Substitutions in an antibody Fv designed against an acetyltransferase

The target was an acetyltransferase from the Rhizobium/Agrobacterium group, possibly one domain of it: MFQAFDSRGGQPLGPEEFSMVQSLIRDYCRERMVDPSGGEAKEAARELLTWFQIGVTDQHRLRELLNSRN

The starting Fv, with each chain numbered sequentially: VH: QVQLVQSGAEVKKPGSSVKVSCKASGYTFTIYLYHWVRQAPGQGLEWMGEIDPYDGVTDYNQRFKGRVTITADESTSTAYMELSSLRSEDTAVYYCARLEFLGFDDLDIWGQGTLVTVSS VL: DIVMTQTPLSLSVTPGQPASISCRSSQSFVRKDGNTGLHWYLQKPGQSPQLLIYEVSKRFSGVPDRFSGSGSGTDFTLKISRVEAEDVGVYYCMQYRLFKFTFGQGTKLEIK

Computed backbone of the complex, before any changes:
Amino acid sequence: MFQAFDSRGGQPLGPEEFSMVQSLIRDYCRERMVDPSGGEAKEAARELLTWFQIGVTDQHRLRELLNSRN
Amino acid sequence: QVQLVQSGAEVKKPGSSVKVSCKASGYTFTIYLYHWVRQAPGQGLEWMGEIDPYDGVTDYNQRFKGRVTITADESTSTAYMELSSLRSEDTAVYYCARLEFLGFDDLDIWGQGTLVTVSS
Amino acid sequence: DIVMTQTPLSLSVTPGQPASISCRSSQSFVRKDGNTGLHWYLQKPGQSPQLLIYEVSKRFSGVPDRFSGSGSGTDFTLKISRVEAEDVGVYYCMQYRLFKFTFGQGTKLEIK
Repeated sequence: MFQAFDSRGGQPLGPEEFSMVQSLIRDYCRERMVDPSGGEAKEAARELLTWFQIGVTDQHRLRELLNSRN
Repeated sequence: QVQLVQSGAEVKKPGSSVKVSCKASGYTFTIYLYHWVRQAPGQGLEWMGEIDPYDGVTDYNQRFKGRVTITADESTSTAYMELSSLRSEDTAVYYCARLEFLGFDDLDIWGQGTLVTVSS
Repeated sequence: DIVMTQTPLSLSVTPGQPASISCRSSQSFVRKDGNTGLHWYLQKPGQSPQLLIYEVSKRFSGVPDRFSGSGSGTDFTLKISRVEAEDVGVYYCMQYRLFKFTFGQGTKLEIK
């Protein structure tokens, strides 16, 4: 279940938004050879959810923001 | 109720292909990744591959040398695994299982398994 | 490739006695957040595997508290404080890393 992100402070995502976030983080991890169960992946997911919560919901835009982090 | 229901047992000849289905119910299909794991008689579990049904992206265990194809159909909430060029060594129970990628990274729900027997 | 090695491969236990199963990873795995993708599954006779312990030590919903997990680095242990007849089956450790699942070879638990 999507517990770690729900417990720390956002509205729960709907199924479509959750699926998009999952896909974005999967791609991020594969491109960077990052373990999806590790701390970097979870930090990237938290950033993504934060952008989502402030109204950035377009998949293309979210991918750009995710790819420009660090 | 949350479940994965697989298609029935199959008997196949060497050299043919098999396609096993895995239908999800009781939850939203696209929020999980789907994995296929097989178990030969008396043997342990062997991971075959995964799919993200949101965009159809897959990853495969190279031990199958391109013989496995995993697909998903969002409209029917069903994942599929096709194994081609069957050999007697492919006789096994084939399981599908789901993964919550952003959560616990574990396989929490498994299908009931599909016995595939390859014999001449 | 990561190899997960379980010991023992077979275990025969008198009901009510403890049991301990070890799982060793061929590669050290250390994360800054302490989170390890090491999980334990039980496959009861004639059934599909079921999740027992996730992330080393967390019990899955409905799993009795007589099951516990521990470990770090390359060495992990599943313990059953008091084995019951319903605990028979094959126990697998599993690691999900870099989009790949790797299972241990399994430990068969039987009742004496």

All structures and outcomes here were predicted by computation, and none was tested in the laboratory.

The first variant was heavy Val57Asn + light Tyr96Phe + light Phe99Asp. Heavy Val57 lay against target Arg26, light Tyr96 against target Pro36, and light Phe99 against target Arg26, Cys29, Arg30 and Pro36. The variant was a poorer predicted binder than its parent, the starting design, and could not be placed reliably on the target. Aspartate might seem suited to two arginines, but losing the broad nonpolar ring may have mattered more; the other substitutions could also have contributed.

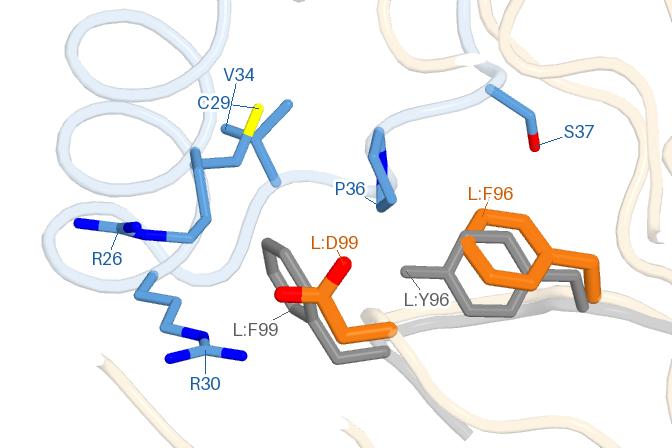
Light Phe99Asp and Tyr96Phe overlaid on the parent's pose near target Arg26, Arg30 and Pro36, with old side chains gray, new ones orange and target residues blue. Throughout, dashed lines are the polar contacts of just the one model drawn; the text follows the consensus of the predictions, so the two can differ.

Light Phe99Ile changed only that ring, which spanned target Arg26 to Pro36. The calculation disfavored it, and the binding mode was again uncertain. Hydrophobicity alone was apparently insufficient, perhaps because a branched side chain could not cover the same surface as a flat ring.

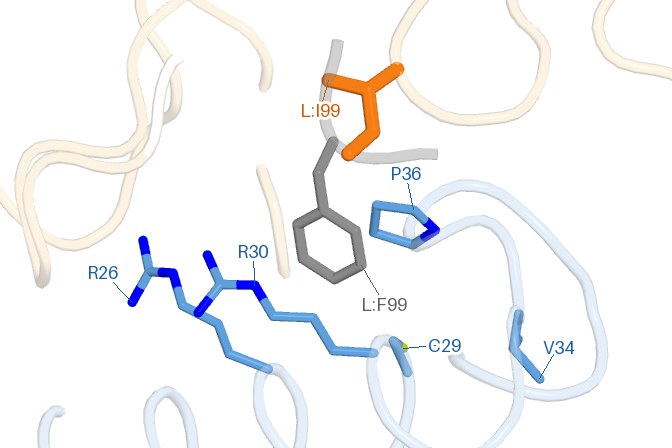
Light Phe99Ile beside target Arg26, Cys29, Arg30 and Pro36.

Heavy Leu102Met + light Phe99Tyr altered the same ring along with a CDR-H3 leucine nestled among target Phe2, Phe18, Val21, Gln22 and Ile25. The pair came out behind in the prediction, without a dependable pose. Either the added hydroxyl or the longer, more flexible methionine may have fitted badly.

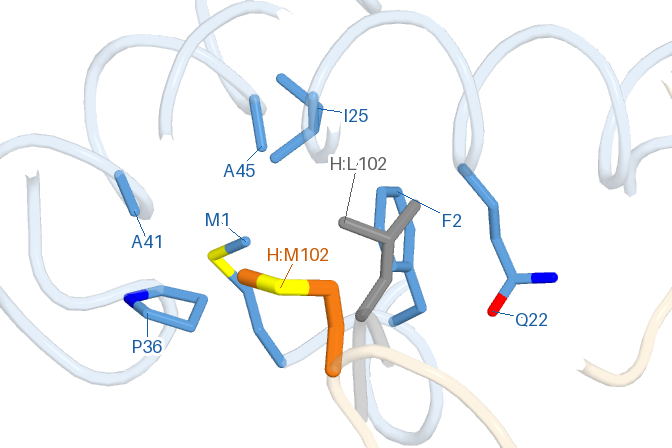
Heavy Leu102Met near target Phe2, Gln22 and Ile25.

Next came heavy Ile31Met + heavy Leu33Phe + light Arg97Tyr. Heavy Ile31 touched target Pro15 and Phe18 and made a backbone hydrogen bond to Gln22, which heavy Leu33 only grazed. Light Arg97 formed a salt bridge with target Asp35. The combination was predicted to strengthen binding and became the parent. Methionine kept the isoleucine's contacts, phenylalanine rested against target Gln22 and Arg26, and tyrosine lay against Asp35. Heavy Asp52 also gained a hydrogen bond to target Ser23. The larger ring at heavy 33 plausibly filled spare space, although its contribution was not isolated.

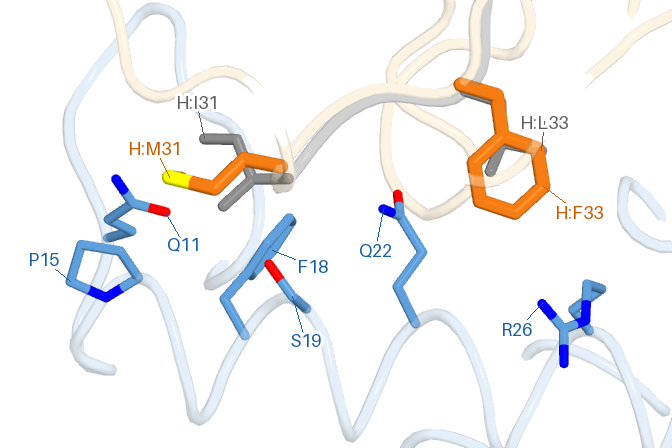
Heavy Ile31Met and Leu33Phe with target Pro15, Phe18, Gln22 and Arg26.

Heavy Phe101Leu replaced a CDR-H3 ring that contacted target Gln22, Ile25, Arg26 and Pro36. It was favored by the calculation and carried forward. Leucine gave up Ile25 but kept the rest, including a backbone hydrogen bond to Gln22. The contacts did not explain the gain, though a smaller hydrophobic residue may have fitted more easily.

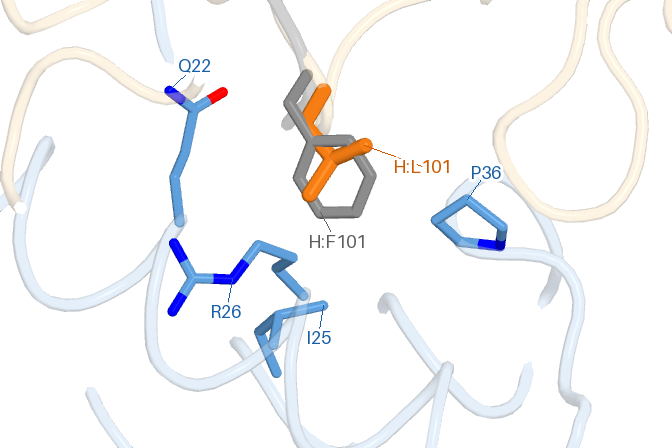
Heavy Phe101Leu among target Gln22, Ile25, Arg26 and Pro36.

Heavy Asp105Tyr + light Arg31Glu changed two residues facing a target loop. The aspartate hydrogen-bonded to target Ser37, while the arginine formed a salt bridge with Asp35 and touched Ser37 and Gly38. This variant was a far poorer predicted binder, with no trustworthy placement. Charge repulsion near Asp35 and added bulk near Ser37 were both possible causes.

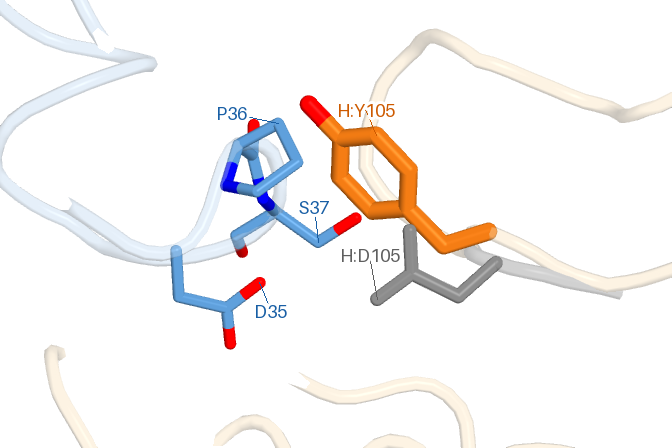
Heavy Asp105Tyr overlaid on the parent's pose beside target Asp35, Pro36 and Ser37.

Light Arg31Asp reversed the charge opposite target Asp35 on its own. The prediction was essentially unchanged, and the parent was kept. The aspartate only brushed target Ser37 and Gly38. The salt bridge therefore seemed dispensable, as is common where water competes for the charges.

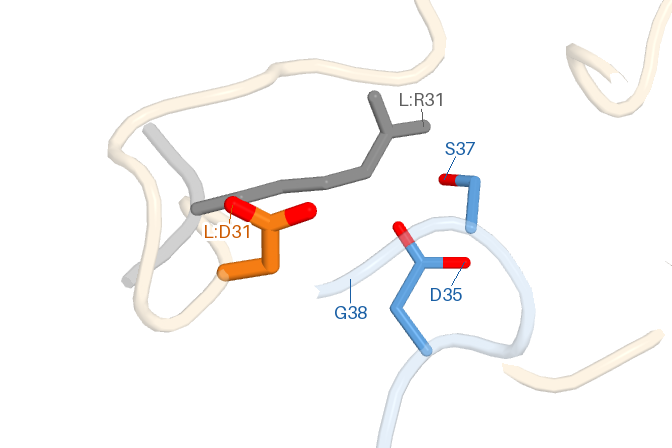
Light Arg31Asp near target Asp35, Ser37 and Gly38.

In heavy Thr28Met + heavy Asp59Glu + heavy Leu101Ser, the threonine had touched target Pro15, the aspartate had just reached Arg30, and the leucine had lain against Gln22, Arg26 and Pro36. The calculation strongly disfavored the variant and gave no reliable arrangement. Losing the nonpolar side chain at heavy 101 was a likely cause, but could not be separated from the other substitutions.

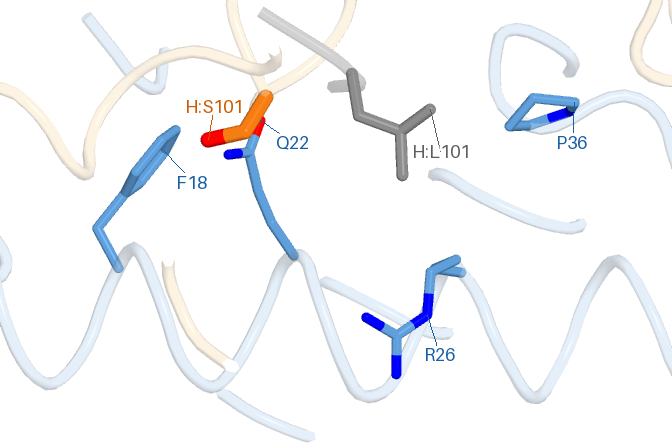
Heavy Leu101Ser overlaid on the parent's pose with target Gln22, Arg26 and Pro36.

Heavy Asp55Ser + heavy Leu101Asp replaced that leucine again, along with a CDR-H2 aspartate that formed a salt bridge with target Arg26. This was predicted to weaken binding. The pose shifted, leaving the serine in faint contact with target Ser23 and the new aspartate with Gln22. Target Arg26 also lost its salt bridge to heavy Asp52 and paired with heavy Glu50 instead. Removing both a charged partner and a nonpolar neighbor probably unsettled the site around this arginine.

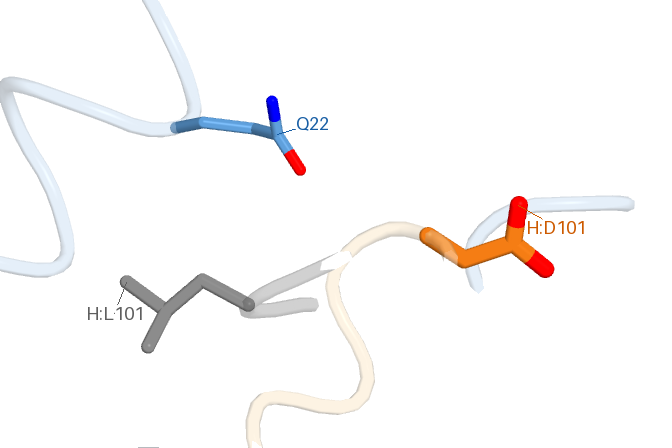
Heavy Leu101Asp near target Gln22, with the parent overlaid on the new pose.

Heavy Tyr32Gln + heavy Gly103Asn involved residues that grazed target Gln22 and Lys42, respectively. The variant came out about level in the prediction and was not adopted. Glutamine still skimmed Gln22, and asparagine lightly touched target Phe2, Phe5 and Phe18, suggesting that neither position contributed much.

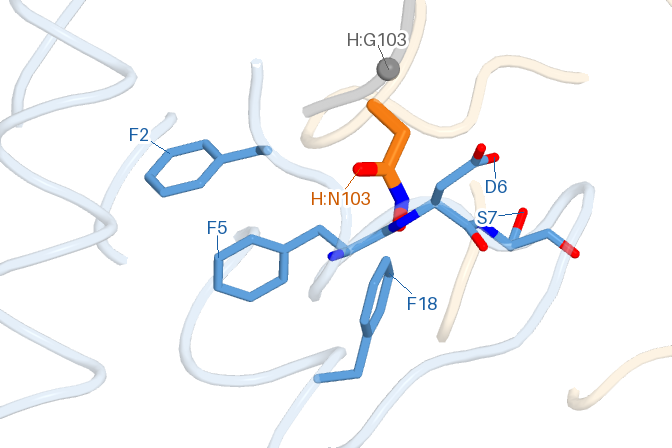
Heavy Gly103Asn near target Phe2, Phe5 and Phe18.

Heavy Glu100Gln + heavy Phe104Arg changed a glutamate lying against target Met1 and Phe18 and a phenylalanine that scarcely reached Ser7. The pair came out ahead in the prediction and became the parent. Glutamine retained Phe18, while arginine found no consistent partner. A neutral residue may have suited the nonpolar Phe18 better, or a charged one may have suited the largely unengaged position 104; neither was tested alone.

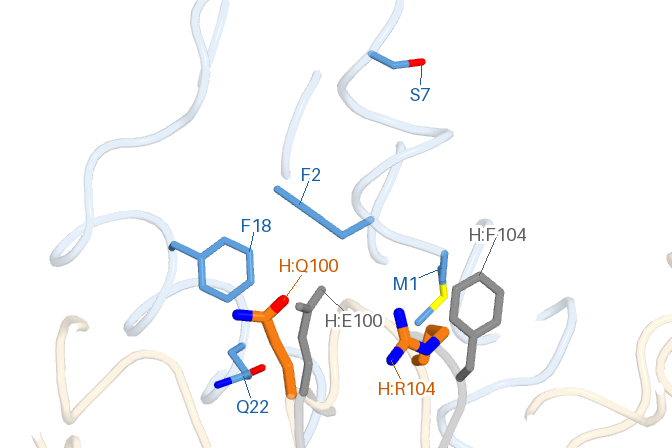
Heavy Glu100Gln and Phe104Arg with target Met1, Ser7 and Phe18.

Heavy Glu50Tyr + heavy Leu102Ala + light Leu98Phe followed. Heavy Glu50 formed a salt bridge with target Arg30, and light Leu98 contacted target Met33 and Val34. Heavy Leu102 occupied its hydrophobic patch, its backbone hydrogen-bonded to target Phe2 and Gln22. Predicted binding was much weaker, and the pose was unresolved. Alanine probably left the patch unfilled, though the lost salt bridge or either new ring could have shared the blame.

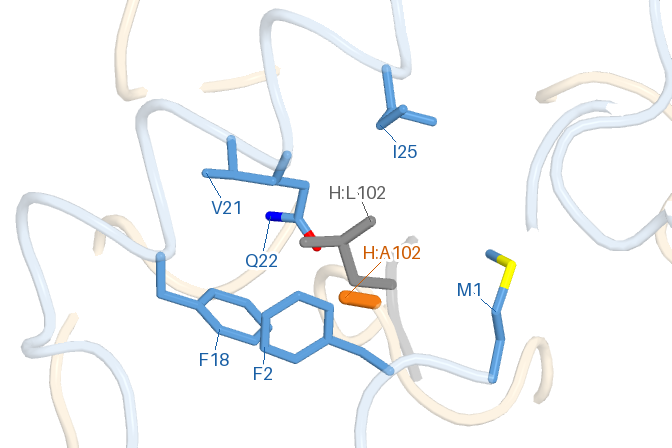
Heavy Leu102Ala overlaid on the parent's pose among target Phe2, Phe18, Val21 and Ile25.

Light Arg31Ser removed the arginine that paired with target Asp35 and hydrogen-bonded to the Ser37 backbone. The calculation showed no clear preference, so the parent stayed. Serine made no lasting contact, while light Tyr97 settled against target Asp35. The arginine again appeared optional.

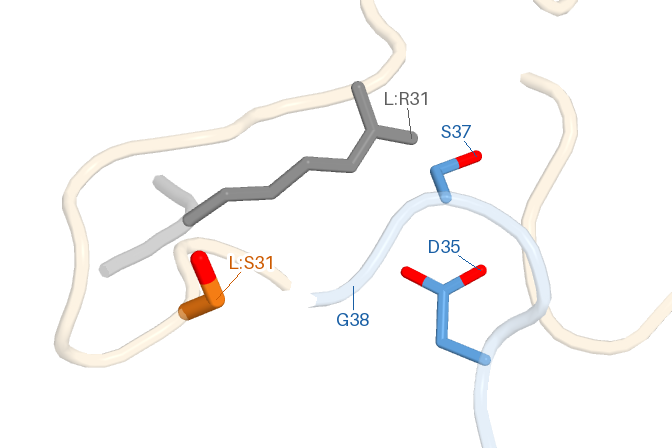
Light Arg31Ser beside target Asp35, Ser37 and Gly38.

Heavy Asp105Tyr, now alone, replaced the aspartate hydrogen-bonded to target Ser37. It was a poorer predicted binder. Tyrosine lay against target Pro36 and Ser37 and hydrogen-bonded to their backbone, but heavy Leu102 lost its packing against target Phe2. The bulkier residue may have gained local contacts by disturbing a more valuable part of CDR-H3, and may also have contributed to the earlier result with light Arg31Glu.

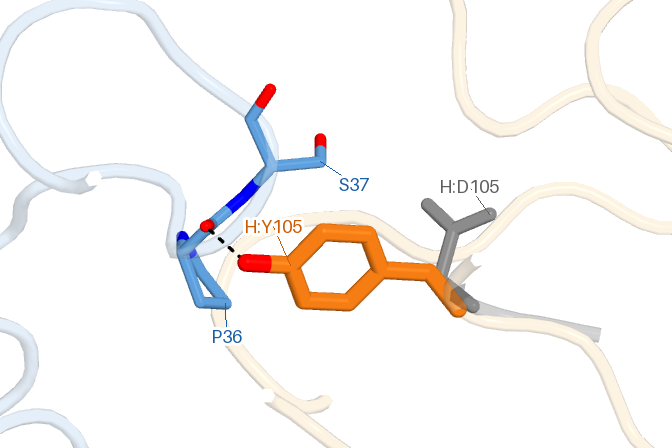
Heavy Asp105Tyr beside target Pro36 and Ser37.

Light Tyr96Val shortened a CDR-L3 residue that by now only skimmed target Pro36. Predicted binding stayed about the same, and the parent was retained. Valine had no persistent target contact, so the ring had probably added little.

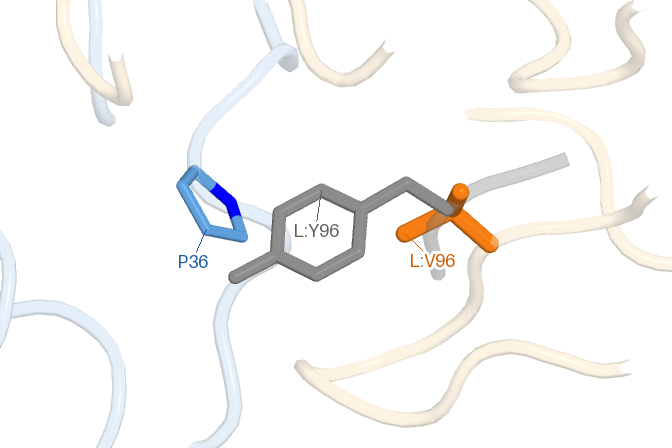
Light Tyr96Val near target Pro36.

In heavy Tyr32Ser + heavy Val57Ser + heavy Leu102Met, the tyrosine had grazed target Gln22, the valine had rested on Arg26, and the leucine had filled the patch including Phe2 and Ile25. The variant came out far behind in the prediction. Heavy Ser32 remained marginal, and heavy Ser57 hydrogen-bonded to target Arg26, which exchanged its salt bridge with heavy Asp55 for one with heavy Glu50. Methionine reached target Phe5 but lost Phe2, Ile25 and the backbone hydrogen bonds. Leucine's shape probably suited the patch better, although the rearrangement around Arg26 may also have mattered.

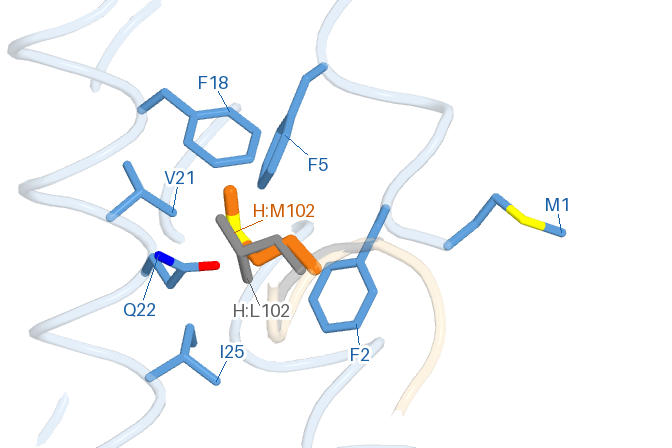
Heavy Leu102Met among target Phe2, Phe5, Phe18, Val21, Gln22 and Ile25.

The best design carried heavy Ile31Met + Leu33Phe + Glu100Gln + Phe101Leu + Phe104Arg with light Arg97Tyr, and was a far better predicted binder than the start, with a confidently modelled interface: VH: QVQLVQSGAEVKKPGSSVKVSCKASGYTFTMYFYHWVRQAPGQGLEWMGEIDPYDGVTDYNQRFKGRVTITADESTSTAYMELSSLRSEDTAVYYCARLQLLGRDDLDIWGQGTLVTVSS VL: DIVMTQTPLSLSVTPGQPASISCRSSQSFVRKDGNTGLHWYLQKPGQSPQLLIYEVSKRFSGVPDRFSGSGSGTDFTLKISRVEAEDVGVYYCMQYYLFKFTFGQGTKLEIK

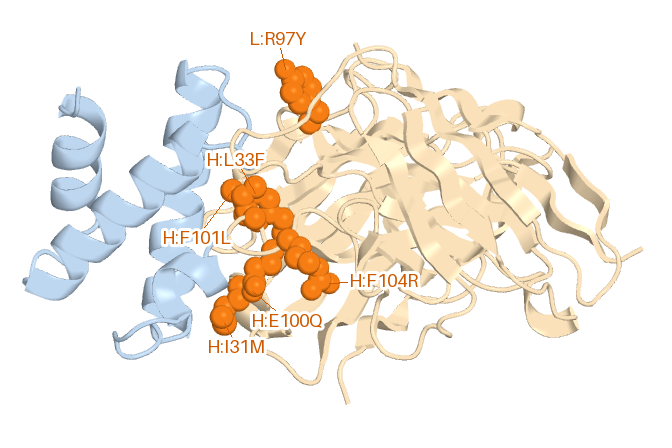
The final complex, with the target pale blue, the binder pale orange and side chains that differ from the start as orange spheres.

Overall, the predictions favored well-fitted nonpolar side chains against the target helix from Phe18 to Arg30 and the nearby Phe2 and Pro36. These were leucine at heavy 101 and 102 and phenylalanine at light 99, although heavy 102 was never varied alone. Around them, the favored designs kept acidic heavy Asp52 and Asp55 and nonpolar heavy Val57 at target Arg26, heavy Glu50 at target Arg30, and heavy Asp105 at target Ser37. Heavy Met31, Phe33, Gln100 and Arg104 and light Tyr97 were favored within their combinations, while light 31 and 96 and heavy 32 and 103 tolerated some change. The calculations argued against isoleucine at light 99 and tyrosine at heavy 105 and, less directly, against small polar residues at heavy 101, replacing heavy Leu102, or stripping the target arginines of their acidic partners.